Client: How does a binder cover exposed methionine, leucine and phenylalanine side chains while also satisfying the polar loops and charges around them? That is the problem at this site on a DUF4440 domain-containing protein from Burkholderiaceae.

The target sequence is: MNNSNPYFKELGDIHVEIQALFDGSADHGALERIMARFAPQFTLVMPSGLALDHASLRATFAKLNGARPGSQITIRDMEIVSEYPSGAVVKYREYQRDSAGNANVRRSTAVMDLDAHGKVTWRHLQETFCME

My starting minibinder, 82 residues long, is: SEEEREELRRLLGRMAPMLARIMERDLEENGDDEEAAFTAEEALGLIALFFPDAYRLIREEGLEDVFIAFFRDLKRRVRAAR

The two are predicted to dock like this:
């Protein structure tokens, strides 16, 4: 069976756009294109345990526009944890760095929805800092 | 410990350009509205998101005073540079 994995593609695609936003090289529409990928009821739990929703995530990304010049985001070790017709739970590792030498690694678990047209939408995200 | 305080100051120095850029844009968009200004709590949220070693030192080792002093000084400098 020849599979196209829309979840792994979305993991790459969104982080290319987020990287450009942080770097300050994104166009005018980038914030809204990024936010359109998240369900209206999206929630995120940060490594600290603090929570964001769709509105507060948007506010956070807006603050970060151009705030991390030289931003590079690399996604590794993508894996389907559970898959069903309407979506999947995926896990992955995320490496972030910027030109000031700040870096972090996180392990993330995402709940993603898949609509009838094959569009992936982020429903929930949990992240943990990695000591690697 | 004094070693941990010095390490936190070093880490904050590395993240200062990011925070300063956010402060500059906030001042441009909101002026001197203290209610709408980029706050220390919001900055700590960004530190929690991106800078695990600094976040640990601030929250787990109880070095909030170092962070607050840094944040106030940075904001003062950004305001003065306008």
């Amino acid at each position: 069976m020849n599979n196209s994995n829309p979840y792994f593609k979305e993991l790459g695609d969104i982080h290319v756009e987020i990287q450009a936003l942080f770097d300050g090289s994104a166009d005018h529409g980038a914030l809204e294109r990024i936010m359109a990928r998240f369900a209206p009821q999206f929630t995120l739990v940060m490594p600290s345990g603090l929570a964001l929703d769709h509105a507060s995530l948007r506010a956070t990304f807006a603050k970060l526009n151009g705030a991390r010049p030289g931003s590079q985001i690399t996604i590794r070790d993508m894996e389907i944890v559970s898959e069903y017709p309407s979506g999947a739970v995926v896990k992955y590792r995320e490496y972030q760095r910027d030109s000031a030498g700040n870096a972090n690694v996180r392990r993330s678990t995402a709940v993603m929805d898949l609509d009838a047209h094959g569009k992936v939408t982020w429903r929930h995200l949990q992240e943990t800092f990695c000591m690697e | 410990s004094e070693e941990e305080r010095e390490e936190l100051r070093r880490l904050l120095g590395r993240m200062a350009p990011m925070l300063a850029r956010i402060m500059e844009r906030d001042l441009e968009e909101n002026g001197d509205d203290e209610e709408a200004a980029f706050t220390a709590e919001e900055a700590l949220g960004l530190i929690a998101l991106f800078f695990p070693d600094a976040y640990r030192l601030i929250r787990e080792e109880g070095l909030e005073d170092v962070f607050i002093a840094f944040f106030r000084d940075l904001k003062r400098r950004v305001r003065a540079a306008r």

Consultant: The structures and outcomes I describe are computed rather than measured, so real binding may differ.

Client: Consider E2D, where the binder's Glu2, in helix 1, has no lasting target contact. Does it raise, lower or preserve binding?

Consultant: Preserves it, by prediction. Asp2 also stays clear of the target, so the starting design remains our baseline, the best so far.

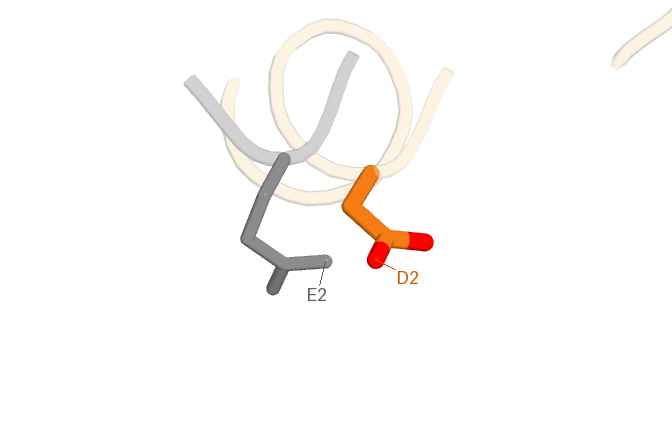
E2D, with the old side chain gray and the new orange; target residues, blue in close-ups, are too distant to appear here. These views use one predicted model apiece and draw its polar contacts as dashes; the description keeps to bonds found in a majority of the models.

Client: I'm deciding whether to order R14Q with L46E. Arg14 hydrogen-bonds to target Gly101 and Asn102, and Leu46, in helix 2, rests against target Leu64. Better or worse?

Consultant: Far worse; predicted binding drops, and no reliable bound arrangement emerges. Burying a carboxylate against leucine is a plausible cause, though either change could contribute.

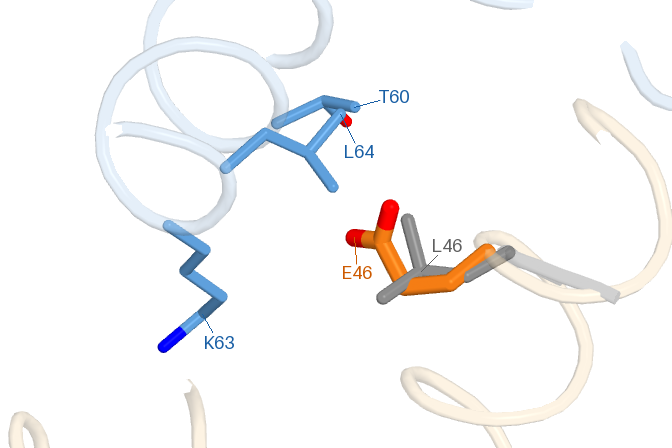
L46E beside target Thr60, Lys63 and Leu64.

Client: Is M15T with G45D harmful or helpful? Met15 grazes target Asn102, and Gly45 grazes target Met46.

Consultant: Helpful, the prediction suggests, and both enter the baseline. Thr15 makes no persistent contact, Asp45 lies against target Leu50, and binder Arg14 now bonds to target Asn102 through its side chain instead of its backbone. Added surface at 45 or reduced bulk at 15 could explain the gain.

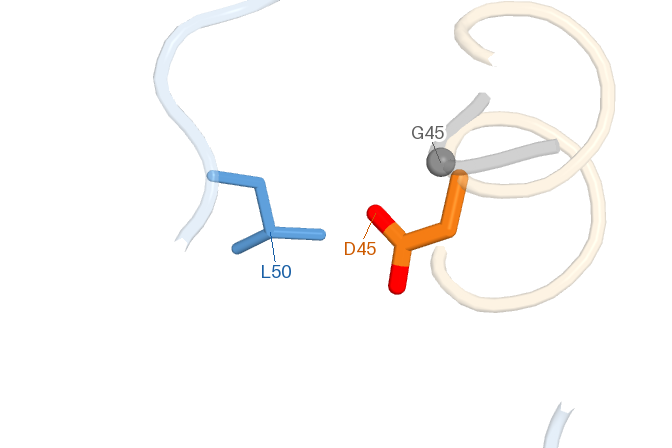
G45D beside target Leu50.

Client: Is A48R with Y55N an upgrade? Ala48 brushes target Ser48 and Phe129, while Tyr55, in helix 3, leans on that serine.

Consultant: No, a large predicted downgrade. Arg48 reaches target Ser48, but Asn55 loses contact. Losing the ring, crowding in an arginine, or both may be responsible.

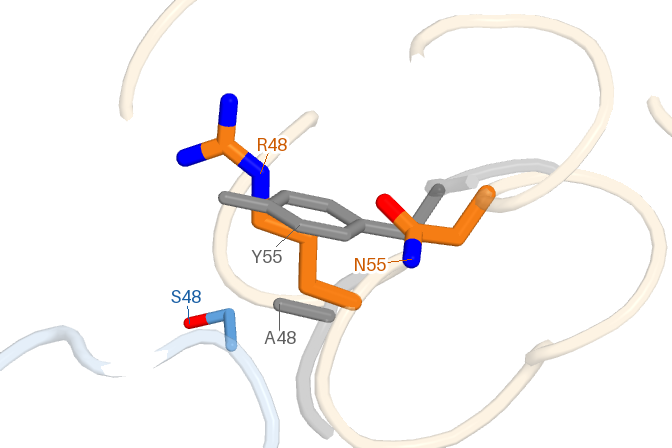
A48R and Y55N around target Ser48.

Client: Suppose the baseline acquires R14P and A48D. Arg14 currently bonds to the target's Ala100 backbone and Asn102, and Ala48 has those same glancing contacts. Which way would binding move?

Consultant: Probably nowhere; the prediction stays flat, and neither is kept. Asp48 meets target Met46 and hydrogen-bonds to target Ser48, while Pro14 only skims target Asn102 and binder Asp45 leaves target Leu50. Gains and losses may cancel.

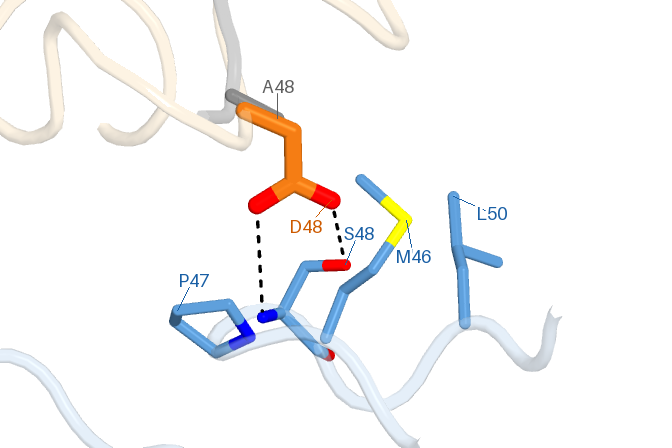
A48D among target Met46, Pro47, Ser48 and Leu50.

Client: Consider I47V with L49E. Ile47 has no stable target contact; Leu49 touches target Met46, and its backbone bonds to target Arg106. Is binding raised, lowered or preserved?

Consultant: Raised, by prediction, so both join the baseline. Glu49 keeps those contacts and adds a salt bridge to target Arg106, which plausibly outweighs repulsion from target Glu127 nearby. Binder Pro52 gains contact with target Asn104, while binder Glu42 loses target Lys63. Val47 stays off the interface, although its contribution isn't separated.

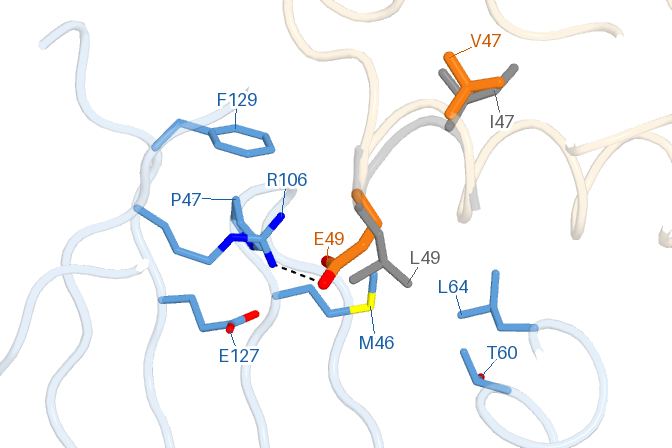
L49E and I47V, with target residues including Met46, Arg106 and Glu127.

Client: Should I order M18Y? Met18, in helix 1, lies against target Ala67 and Arg68. Does this design bind better or worse?

Consultant: Worse; predicted binding drops sharply. Tyr18 keeps both partners and adds target Leu64, but binder Phe38, Asp45 and Tyr55 lose their contacts. The rigid ring may push the rest of the interface out of place.

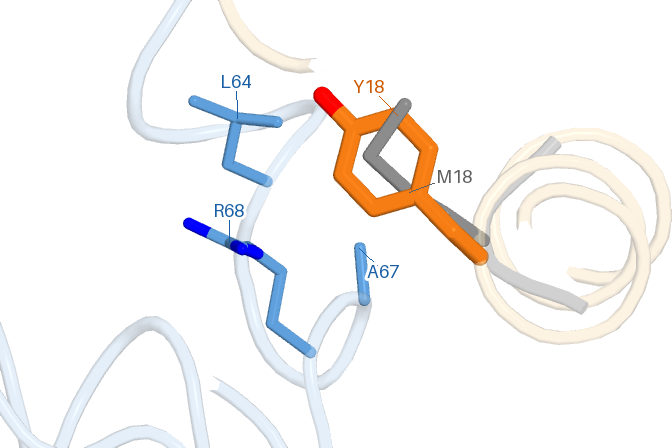
M18Y against target Leu64, Ala67 and Arg68.

Client: Is G62D with D73E harmful or helpful? Neither Gly62, in a binder loop, nor Asp73, in helix 4, steadily touches the target.

Consultant: Neither, apparently; predicted binding is similar and the baseline stands. The replacements also lie outside the interface.

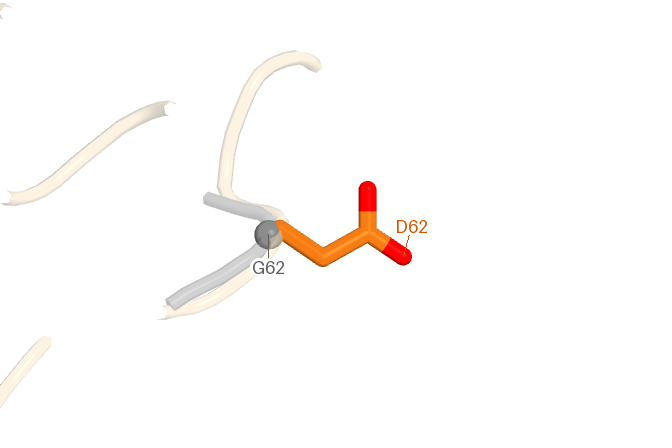
G62D, with no target residue near enough to draw.

Client: Is R14V with F38L an upgrade? Arg14 now only grazes target Asn102, and Phe38, in a loop, rests on target Lys63.

Consultant: No, a predicted downgrade. Val14 and Leu38 keep the same partners, so the contacts don't explain it.

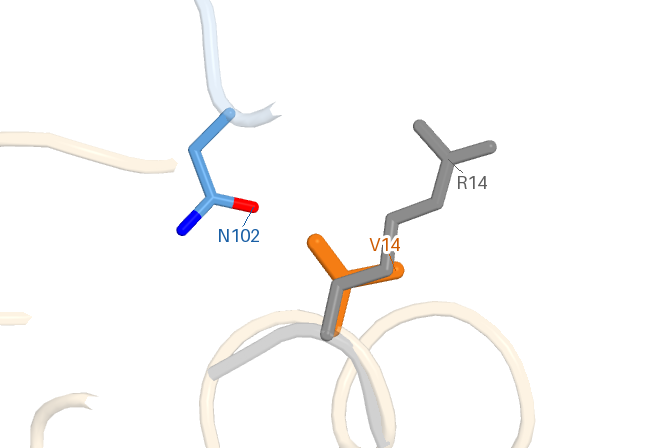
R14V beside target Asn102.

Client: If the baseline acquires R21M and F38Y, where would binding move? Arg21 lies across target Ala67 and Pro69, and Phe38 against target Lys63.

Consultant: Steeply downward, the prediction says. Tyr38 keeps its contact, but Met21 loses target Pro69 and binder Pro52 leaves target Asn104, although binder Met18 gains target Leu64. Poorer coverage of the target loop may matter, as may the added hydroxyl.

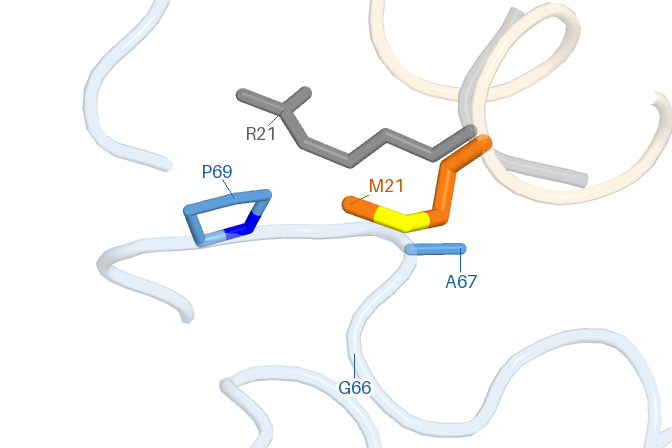
R21M near target Gly66, Ala67 and Pro69.

Client: Consider T15F, where Thr15 has no persistent target contact. Does it raise, lower or preserve binding?

Consultant: Lowers it greatly, by prediction. Phe15 just reaches target Asn102 and binder Arg14 bonds to the target's Gly101 backbone, but binder Pro52 and Tyr55 lose target Asn104 and Ser48, respectively. Bulk here may shift how helix 3 sits.

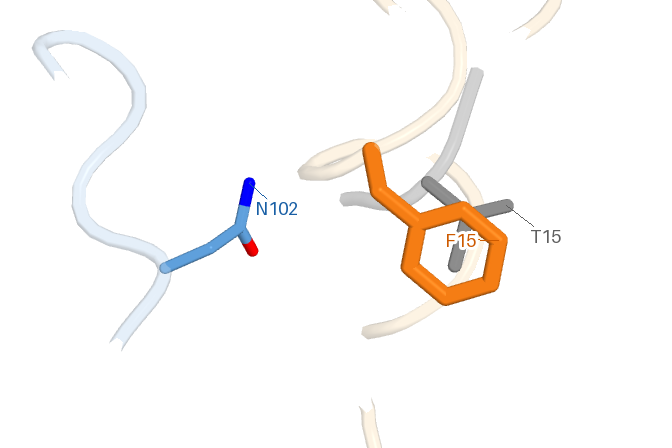
T15F beside target Asn102.

Client: I'm weighing E49T with P52V. Glu49 touches target Met46 and pairs with target Arg106; Pro52 sits against target Asn104 and Phe129. Better or worse?

Consultant: Far worse in the prediction, with no dependable placement on the target. Threonine cannot make the salt bridge, and valine lacks proline's backbone constraint; either loss could matter.

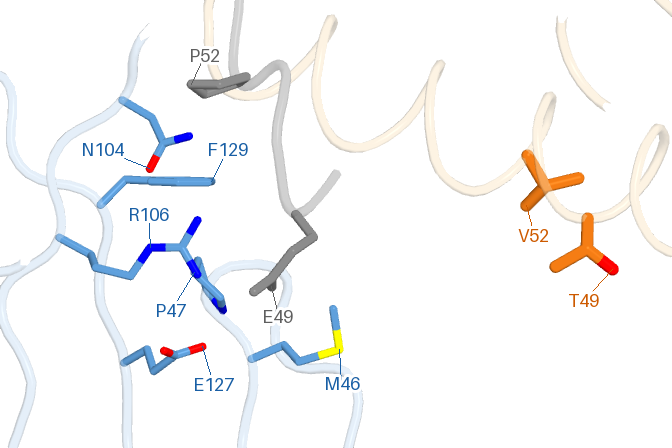
E49T and P52V laid onto the earlier design's pose, near target residues including Met46, Asn104, Arg106 and Phe129.

Client: Is T15M with F51S harmful or helpful? Thr15 has no regular partner, and Phe51, in a loop, presses on target Asn102.

Consultant: Neither, as computed, so the baseline stays. Met15 and Ser51 both skim target Asn102, the binder's Arg14 backbone bonds to it, and binder Met18 gains target Leu64. The changes could each be neutral or could offset one another.

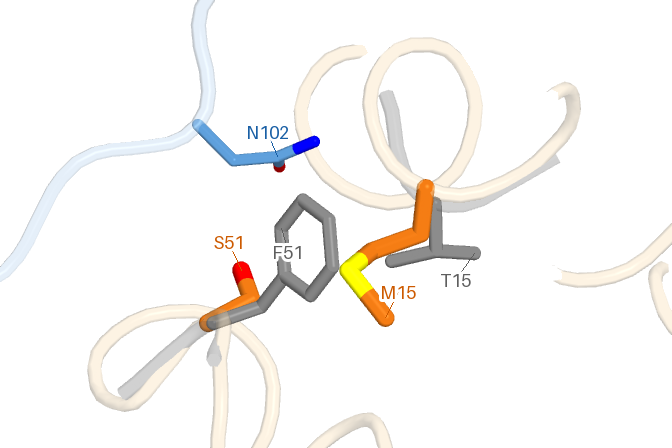
F51S and T15M around target Asn102.

Client: Is E49Q with P52F an upgrade? Again, Glu49 pairs with target Arg106, and Pro52 meets target Asn104 and Phe129.

Consultant: No, a severe predicted downgrade. Gln49 keeps the packing and backbone bond but loses the salt bridge, while Phe52 retains only target Phe129. Charge at 49, fit at 52, or both probably matter.

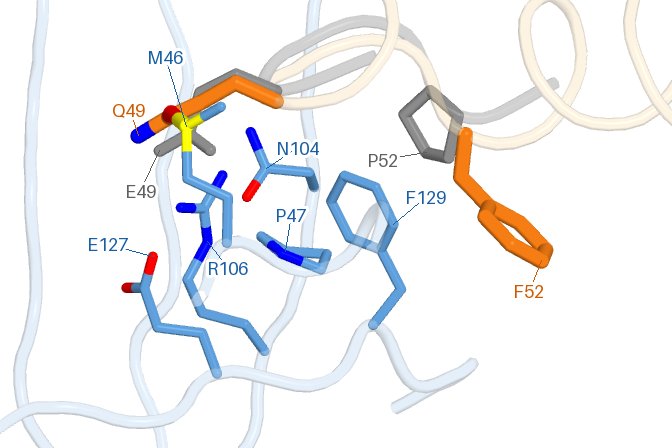
E49Q and P52F, with target residues including Met46, Asn104, Arg106 and Phe129.

Client: Suppose the baseline acquires F51S alone, replacing the ring against target Asn102. Which way would binding move?

Consultant: Upward, by prediction, and it joins the baseline. Ser51 hardly touches target Asn102, but binder Arg14 makes a backbone bond there and settles against target Gly101, while binder Met18 reaches target Leu64. A smaller residue may let its neighbors sit closer. Since the design that also carries Met15 shows no gain, threonine looks preferable at 15.

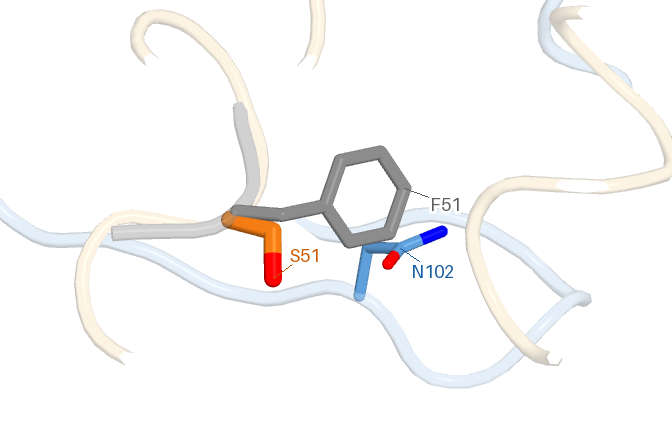
F51S beside target Asn102.

Client: Consider S51Q, where Ser51 brushes target Asn102. Is binding raised, lowered or preserved?

Consultant: Preserved, as modelled, so serine stays. Gln51 hydrogen-bonds to target Asn102, but binder Tyr55 leaves target Ser48, perhaps an even trade.

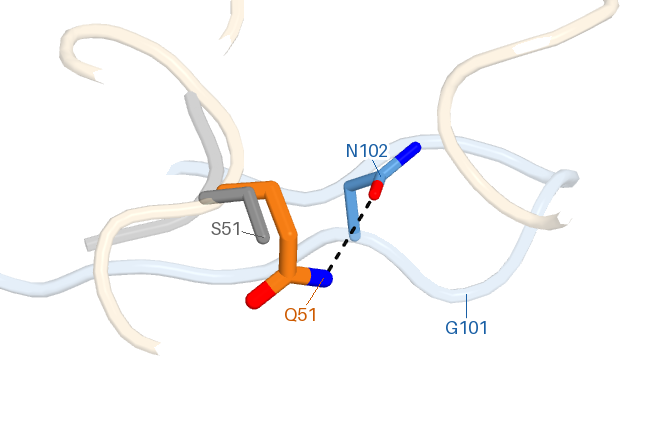
S51Q near target Gly101 and Asn102.

Client: Should I order F38Q, replacing the ring on target Lys63? Better or worse?

Consultant: Worse; predicted binding drops. Gln38 holds no steady contact, probably because an amide covers lysine's hydrocarbon stem less well than a ring does.

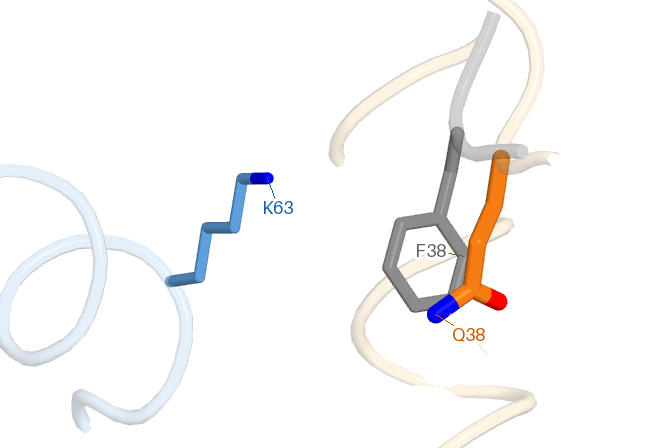
F38Q beside target Lys63.

Client: Which design is best overall?

Consultant: The one carrying M15T, G45D, I47V, L49E and F51S. It is predicted to bind far better than the start, with a confidently modelled interface.

Its sequence is: SEEEREELRRLLGRTAPMLARIMERDLEENGDDEEAAFTAEEALDLVAEFSPDAYRLIREEGLEDVFIAFFRDLKRRVRAAR

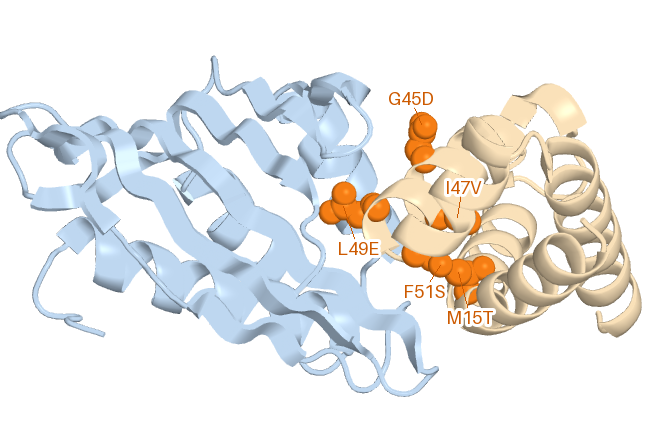
The whole final complex, with the target pale blue, the binder pale orange and side chains that differ from the start as orange spheres.

Client: So what does this target want from a binder?

Consultant: The predictions favor a nonpolar center, with binder Met18, Leu46 and Phe50 around target Leu64, and binder Ile22 and Phe38 on target Lys63. Alongside, binder Arg21 covers target Ala67 and Pro69, and binder Arg25 bonds to the target's backbone. Ile22, Arg25 and Phe50 are never varied, so their case rests on contacts alone.

Toward the target's strands, they favor binder Glu49 by target Arg106, Asp45 by target Leu50, Pro52 on target Asn104 and Phe129, and Tyr55 on target Ser48, though that evidence comes from paired changes. They also prefer compact threonine at binder position 15 and polar serine or glutamine at 51.

They argue against phenylalanine at 15, tyrosine at 18, glutamine at 38 and, less certainly, an acid at 46. A new local contact is no advantage in itself when contacts elsewhere give way.